How does a small protein grip a set of long helices whose greasy patches are interspersed with glutamates, aspartates and glutamines? Nonpolar side chains need to be covered without stranding their polar neighbors away from water. That is the problem posed by this target, a protein from Enterococcus annotated as cingulin, or possibly one domain of it.

Target sequence: MSEKERNDELRATITRKIAQVEEQEDILCREERKQMEQLESTVQELKREEAKYMDIFQQLHSLGDQDAQKTSSFLQAITCDVRNSCQSQQQLLDENYRSLKRKLDDDREALFRERGQIPW

The starting design, a 78-residue minibinder: GSSIKKLLKAYKKLLALLLRLYIVKTKMAQGDDENAEELAEEKAELEEEIAEAMAEPDAVQANPNADYEEVLEKLENA

This is the structural model for those sequences.
């Protein structure tokens, strides 16, 4: 096998690795968009449900009934948990996707440099 | 996203039960003796349903890492 043929095979191998990284970038972007859209939809649905029951929440708090107050307090805690979970997931996704995008960009650039260094 | 949708579904179920319980308690406070036994039975059933829904751990908890771990697996298999 000639040196030219060996170098051609090395470039083809790196080109396939670049294509794999580019596919991973595409998957990452699609999954990020999908998860952010689901999160936004969940937040909007939560807001709609809260609007439906706002007067009931106010009446439960004003009644002074001990059992009604306990149930209302638990429901408010669940509302806070849903909101906090949405916010935490948004922050987690932002941090993790940003880190993965940077890693994939670095991997792709390193492969381009490696391929460009192979003699013709 | 599916774990947060499960949490929202549990939230909506508890809201609906609370609304029904409030309506029953309001009717009982108005002193309608004609339906008092039926209202007391409905109240007890609602209180039991609420207690069961509140005792289920998955009903009020989300796992935000599960969806991200699925994405990581897809990247490893790509």
């Amino acid at each position: 096998m000639s040196e030219k043929e060996r170098n051609d095979e090395l470039r083809a191998t790196i080109t396939r690795k670049i294509a794999q990284v580019e596919e991973q970038e595409d998957i990452l972007c699609r999954e990020e968009r999908k998860q952010m859209e689901q999160l936004e939809s969940t937040v909007q649905e939560l807001k709609r449900e809260e609007a439906k029951y706002m007067d009931i929440f106010q009446q439960l708090h004003s009644l002074g009934d001990q059992d009604a107050q306990k149930t209302s307090s638990f429901l408010q805690a669940i509302t806070c948990d849903v909101r906090n979970s949405c916010q935490s997931q948004q922050q987690l996704l932002d941090e993790n996707y940003r880190s993965l995008k940077r890693k994939l960009d670095d991997d792709r650039e390193a492969l381009f440099r490696e391929r460009g260094q192979i003699p013709w | 996203g599916s774990s947060i949708k499960k949490l929202l579904k549990a939230y909506k179920k508890l809201l609906a039960l609370l609304l029904r319980l409030y309506i029953v308690k309001t009717k009982m406070a108005q002193g309608d003796d004609e339906n008092a036994e039926e209202l007391a039975e409905e109240k007890a059933e609602l209180e039991e349903e609420i207690a069961e829904a509140m005792a289920e751990p998955d009903a009020v908890q989300a796992n935000p890492n599960a969806d991200y771990e699925e994405v990581l697996e897809k990247l490893e298999n790509a």

The binder's first helix runs along the target from around T42 to L60, its second passes target F74, and its third reaches target Q24 and L100. All structures and outcomes here are computed predictions, with nothing measured at the bench. Each variant is made from the best design so far, the incumbent, and compared with it.

The first replacement, L75E near the end of the binder's third helix, underperforms in silico. The leucine rests against target Q24 and I27, with a backbone hydrogen bond to Q24. The glutamate variant cannot be placed reliably, so its contacts are unknown, but a charge is probably a poor partner for the hydrocarbon side chain of I27.

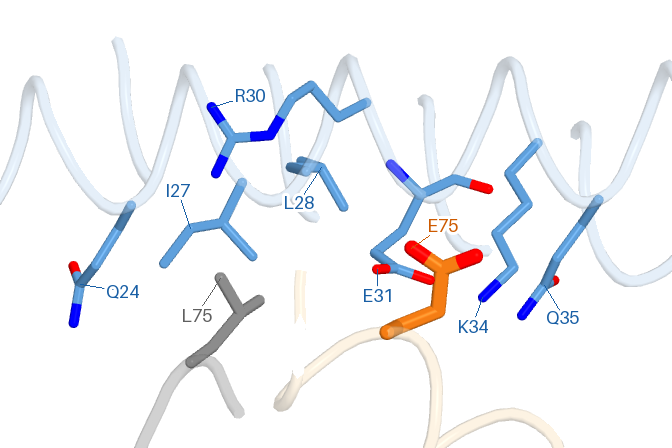
L75E laid onto the earlier design's pose, with the old side chain gray, the new one orange, and target residues including Q24, I27 and E31 blue. Each close-up shows one of several predicted models, with close polar atoms joined by dashes; the text counts only contacts that most of the models share.

P64I and N65G, made together in the loop before the binder's third helix, rank lower. The proline lies against target Q89, while the asparagine only grazes target L92. No dependable pose emerges for the variant. Removing a rigid proline and adding a flexible glycine may loosen the loop, though the two effects cannot be separated.

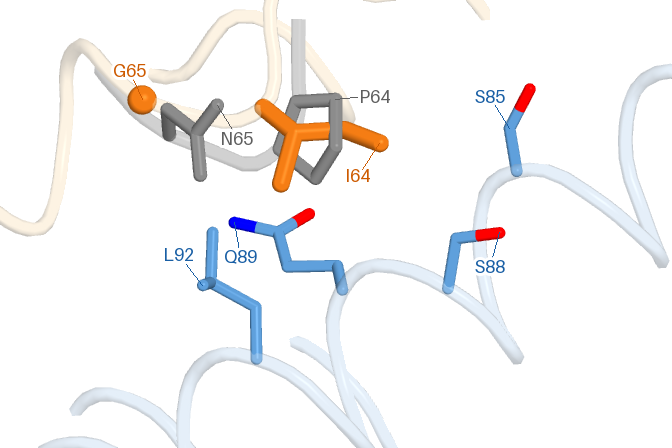
P64I and N65G beside target S85, Q89 and L92.

The pair S3W and L18T, both in the first helix, is expected to enhance affinity. Serine has no steady partner, whereas tryptophan spreads its broad ring over target S85 and Q89. At position 18, the smaller threonine gives up target L60 and T71, keeps target L75 and picks up F74. Binder Q61 also gains a hydrogen bond to target S85. Either replacement could be responsible, and both pass into the new incumbent.

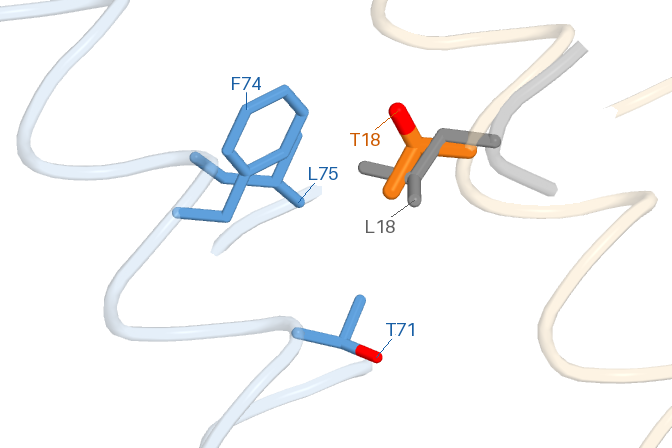
L18T, with the old binder laid onto the new pose, near target T71, F74 and L75.

L75Q in the third helix is strongly disfavored by the calculation. In this incumbent, the binder's leucine touches target L100 as well as Q24 and I27; with glutamine, the model settles on no trustworthy arrangement. Glutamine is neutral, which suggests that losing nonpolar surface is costly here even when no charge is added.

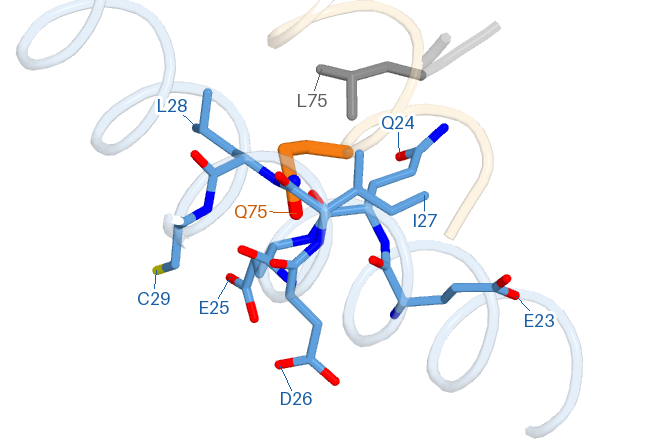
L75Q laid onto the earlier design's pose, near target Q24, I27 and L28.

Combining K12F in the first helix with L75K in the third gives a variant that ranks far lower. Phenylalanine cannot form the salt bridge that binder K12 makes with target E45, and lysine puts a charge where leucine meets target I27 and L100. The resulting pose is uncertain. The drop fits the other results at position 75, but K12F may share the blame.

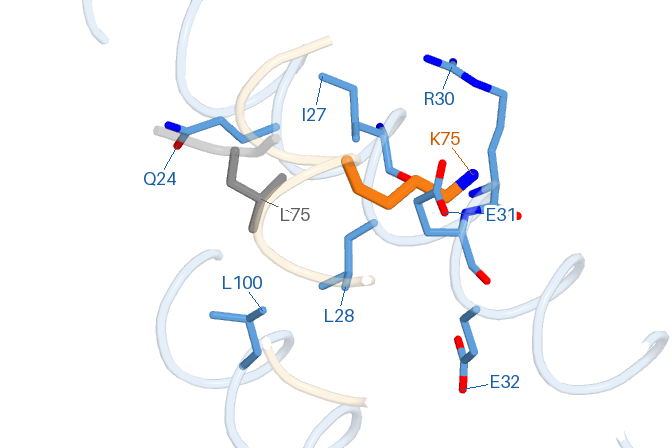
L75K laid onto the earlier design's pose, near target I27, E31 and L100.

D58R, in the second helix, outperforms the incumbent in silico by a wide margin and is carried forward. Neither aspartate nor arginine holds a steady target contact in this comparison, so direct contacts do not explain the gain. Elsewhere, binder K25 forms a salt bridge with target D67, binder I50 meets target F74, and binder Q61 hydrogen bonds to target D81. One plausible reading is that trading a negative charge for a positive one eases the approach to an acidic surface.

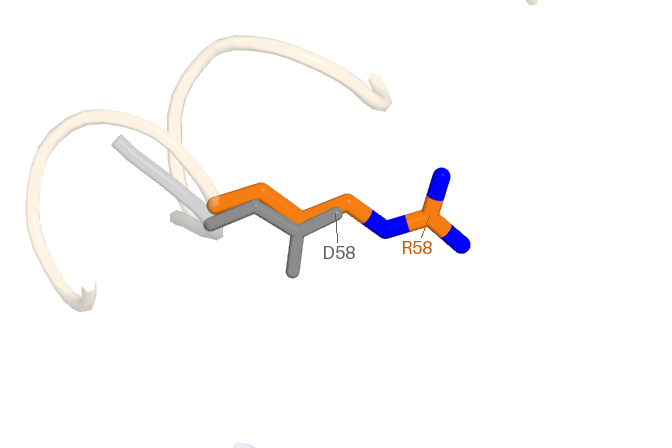
D58R, with no target residue close enough to be drawn.

Y11F, in the middle of the first helix, is expected to reduce affinity. Both rings sit against target L46, I78, T79 and V82, but only tyrosine has the hydroxyl that hydrogen bonds to T79. With the ring's other partners unchanged, that bond is the likeliest explanation, although the salt bridge from binder K25 to target D67 also disappears.

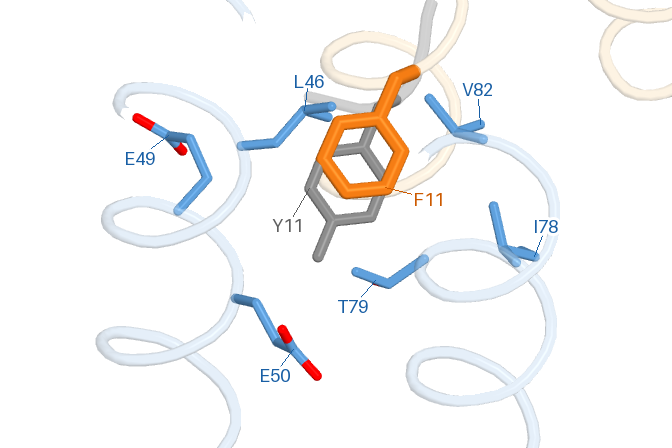
Y11F among target L46, I78, T79 and V82.

When Y11F is paired with L19I, two turns along the same helix, the variant ranks lower. The hydrogen bond to target T79 is again missing. At position 19, isoleucine keeps target Y53 but trades target I56 and L75 for F57. This rearranged packing evidently does not make up for the change at position 11.

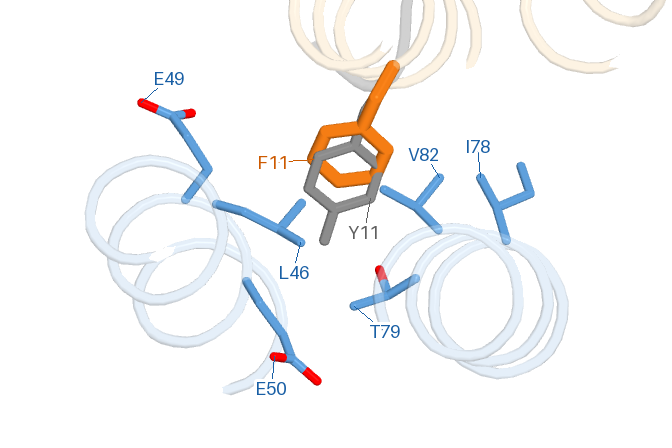
Y11F in the paired variant, with target L46, E49, I78 and T79.

The calculation strongly disfavors V71Y in the third helix. Valine fits against target E31 and Y97. Tyrosine keeps both, reaches target L28 and L100, and hydrogen bonds to the L28 backbone, so the local contacts do not account for the drop. Farther away, binder I50 leaves target F74 and binder K25 loses its salt bridge. Perhaps making room for the large ring disturbs how the whole binder sits.

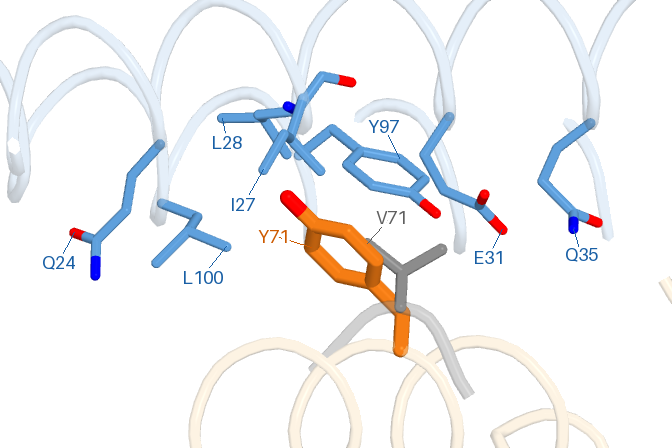
V71Y surrounded by target L28, E31, Y97 and L100.

K5L, early in the first helix, leaves the ranking essentially unchanged, and the incumbent keeps its lysine. Both side chains lean on target Q38. Lysine has a long hydrocarbon stem beneath its charge, and leucine can probably supply much the same contact.

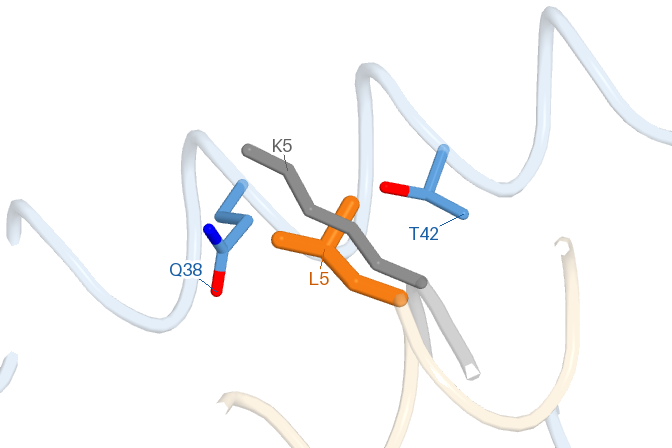
K5L next to target Q38 and T42.

Y11P with T18K, both in the first helix, is expected to reduce affinity sharply. The incumbent's tyrosine provides ring packing and the bond to target T79, while its threonine sits against target F74 and L75. The variant has no reliable pose. Proline tends to break helices, and lysine brings charge to a nonpolar patch, so either or both could be at fault.

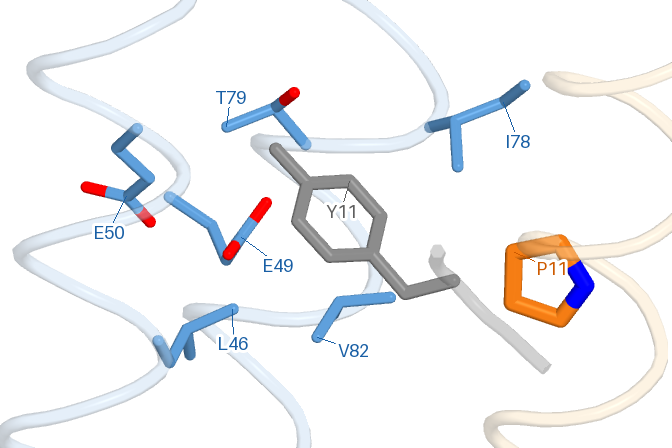
Y11P laid onto the earlier design's pose, near target L46, I78 and T79.

At the start of the binder's third helix, D67A ranks far lower. The aspartate only brushes target Q35, and the alanine only brushes target L93, which hardly explains so large an effect. Distant contacts slip, including binder W3 against target S85 and the backbone hydrogen bond between binder G1 and target Q38. Aspartate often stabilizes the first turn of a helix, so its role may be structural.

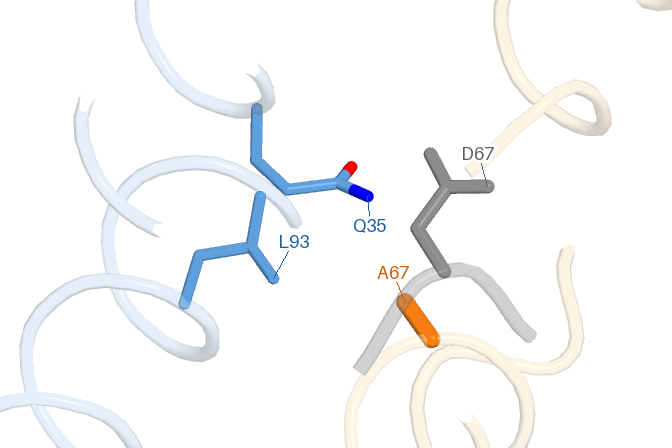
Binder replacement D67A with target Q35 and L93.

I4A, near the start of the first helix, is favored by the calculation and joins the incumbent. Isoleucine contacts target L39, T42 and C86, whereas alanine touches Q38 and L39. The neighboring binder W3 now extends to target L39 and C86, suggesting that a small side chain lets the tryptophan settle in. That appears to outweigh losses elsewhere, such as the contact between binder L8 and target L46.

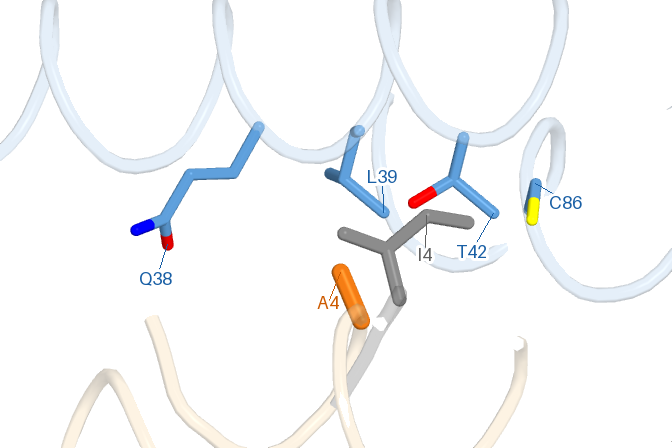
I4A facing target Q38, L39, T42 and C86.

Back in the third helix, L75N underperforms in silico. Where leucine covers target Q24, I27 and L100, asparagine merely skims Q24 and I27, and the backbone hydrogen bond to Q24 is gone. New hydrogen bonds from binder N65 and Y68 to target N96 do not make up the difference. As with the other polar residues tried here, lost hydrophobic contact is the likely cause.

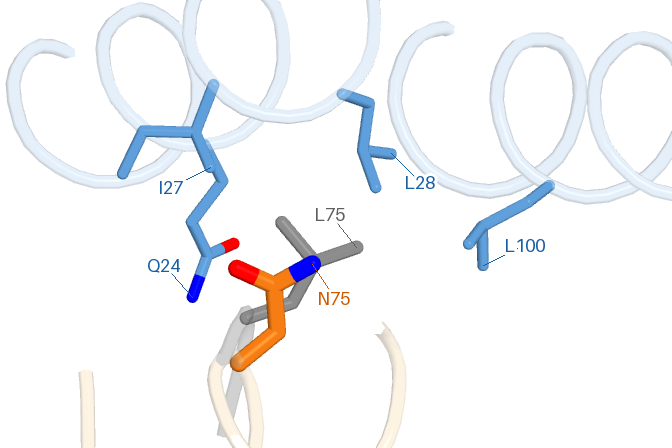
L75N beside target Q24, I27, L28 and L100.

A4R in the first helix ranks below the incumbent. Arginine keeps alanine's contact with target Q38, exchanges L39 for T42 and adds a hydrogen bond to target Q35. Meanwhile, binder L8 shifts from target T42 to L46, and binder Y68 leaves target Y97. Since alanine outranks both isoleucine and arginine, small size seems to matter more here than an extra interaction.

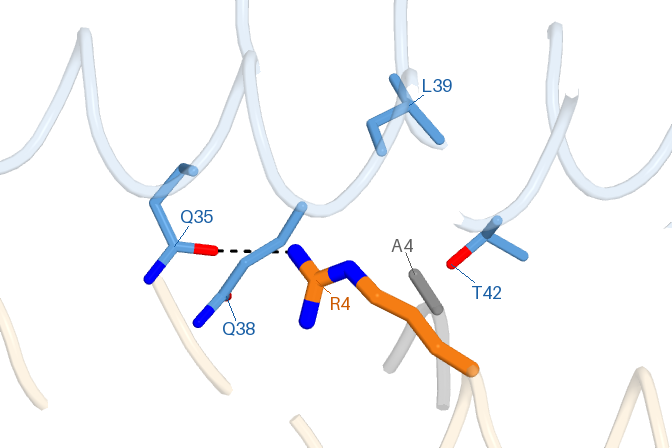
A4R with target Q35, Q38, L39 and T42.

L8P, within the first helix, is heavily disfavored by the calculation. Leucine lies against target T42 and E45, and proline keeps both while adding L46. The trouble is more likely in the backbone, since proline lacks the amide hydrogen that a helix needs. In keeping with a distorted helix, binder W3 loses target S85, binder A4 loses target L39, and binder L15 loses target L75.

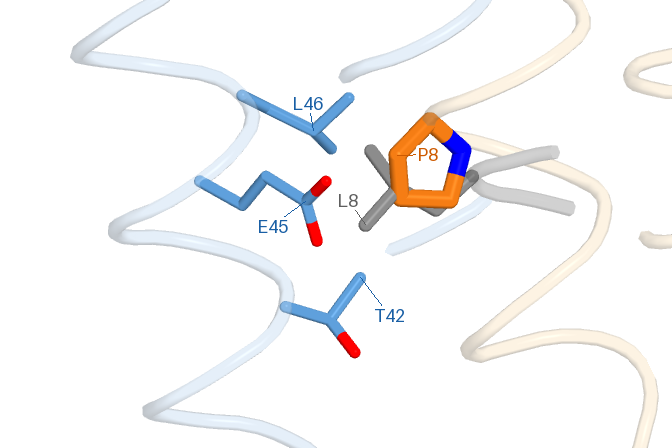
L8P against target T42, E45 and L46.

The best design overall carries S3W, I4A, L18T and D58R. It ranks far higher than the start, and its interface is predicted with confidence. In this complex, binder R58 does form a salt bridge with target D81, which supports the electrostatic reading of that replacement.

Final sequence: GSWAKKLLKAYKKLLALTLRLYIVKTKMAQGDDENAEELAEEKAELEEEIAEAMAEPRAVQANPNADYEEVLEKLENA

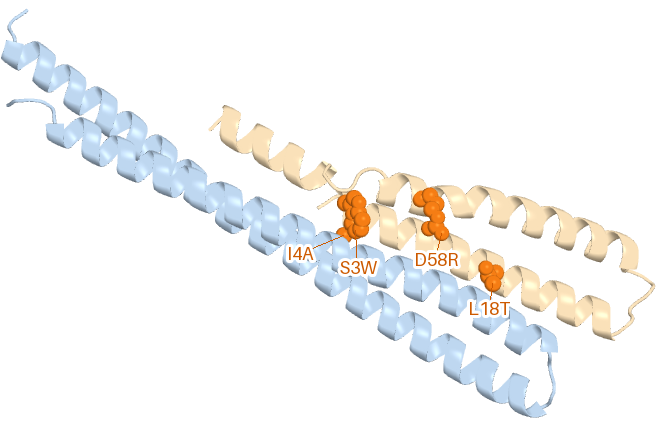
The whole final complex, with the target pale blue, the binder pale orange, and the side chains introduced by S3W, I4A, L18T and D58R as orange spheres.

Against this target, the predictions favor an unbroken first helix carrying much of the interface. Binder position 11 prefers tyrosine to phenylalanine, with its ring against target L46 and I78 and its hydroxyl bonded to T79. Position 4 does best when small, beside a tryptophan at position 3 that covers target L39, S85, C86 and Q89, though W3 is only assessed together with T18. Binder L7, L8, L15, L19 and Y22 extend the packing, binder K12 pairs with target E45, and position 5 accepts either lysine or leucine.

Beyond that helix, the calculation favors arginine at binder position 58 near target D81, aspartate at 67, a compact valine at 71, and leucine at 75 against target I27 and L100. It argues against polar residues at binder position 75, a bulky ring at 71, proline inside the first helix, and replacing the loop's P64 and N65 with isoleucine and glycine. An added contact is no guarantee of better predicted binding: the favored side chains appear to be those that suit their own patch while leaving the rest of the binder well seated.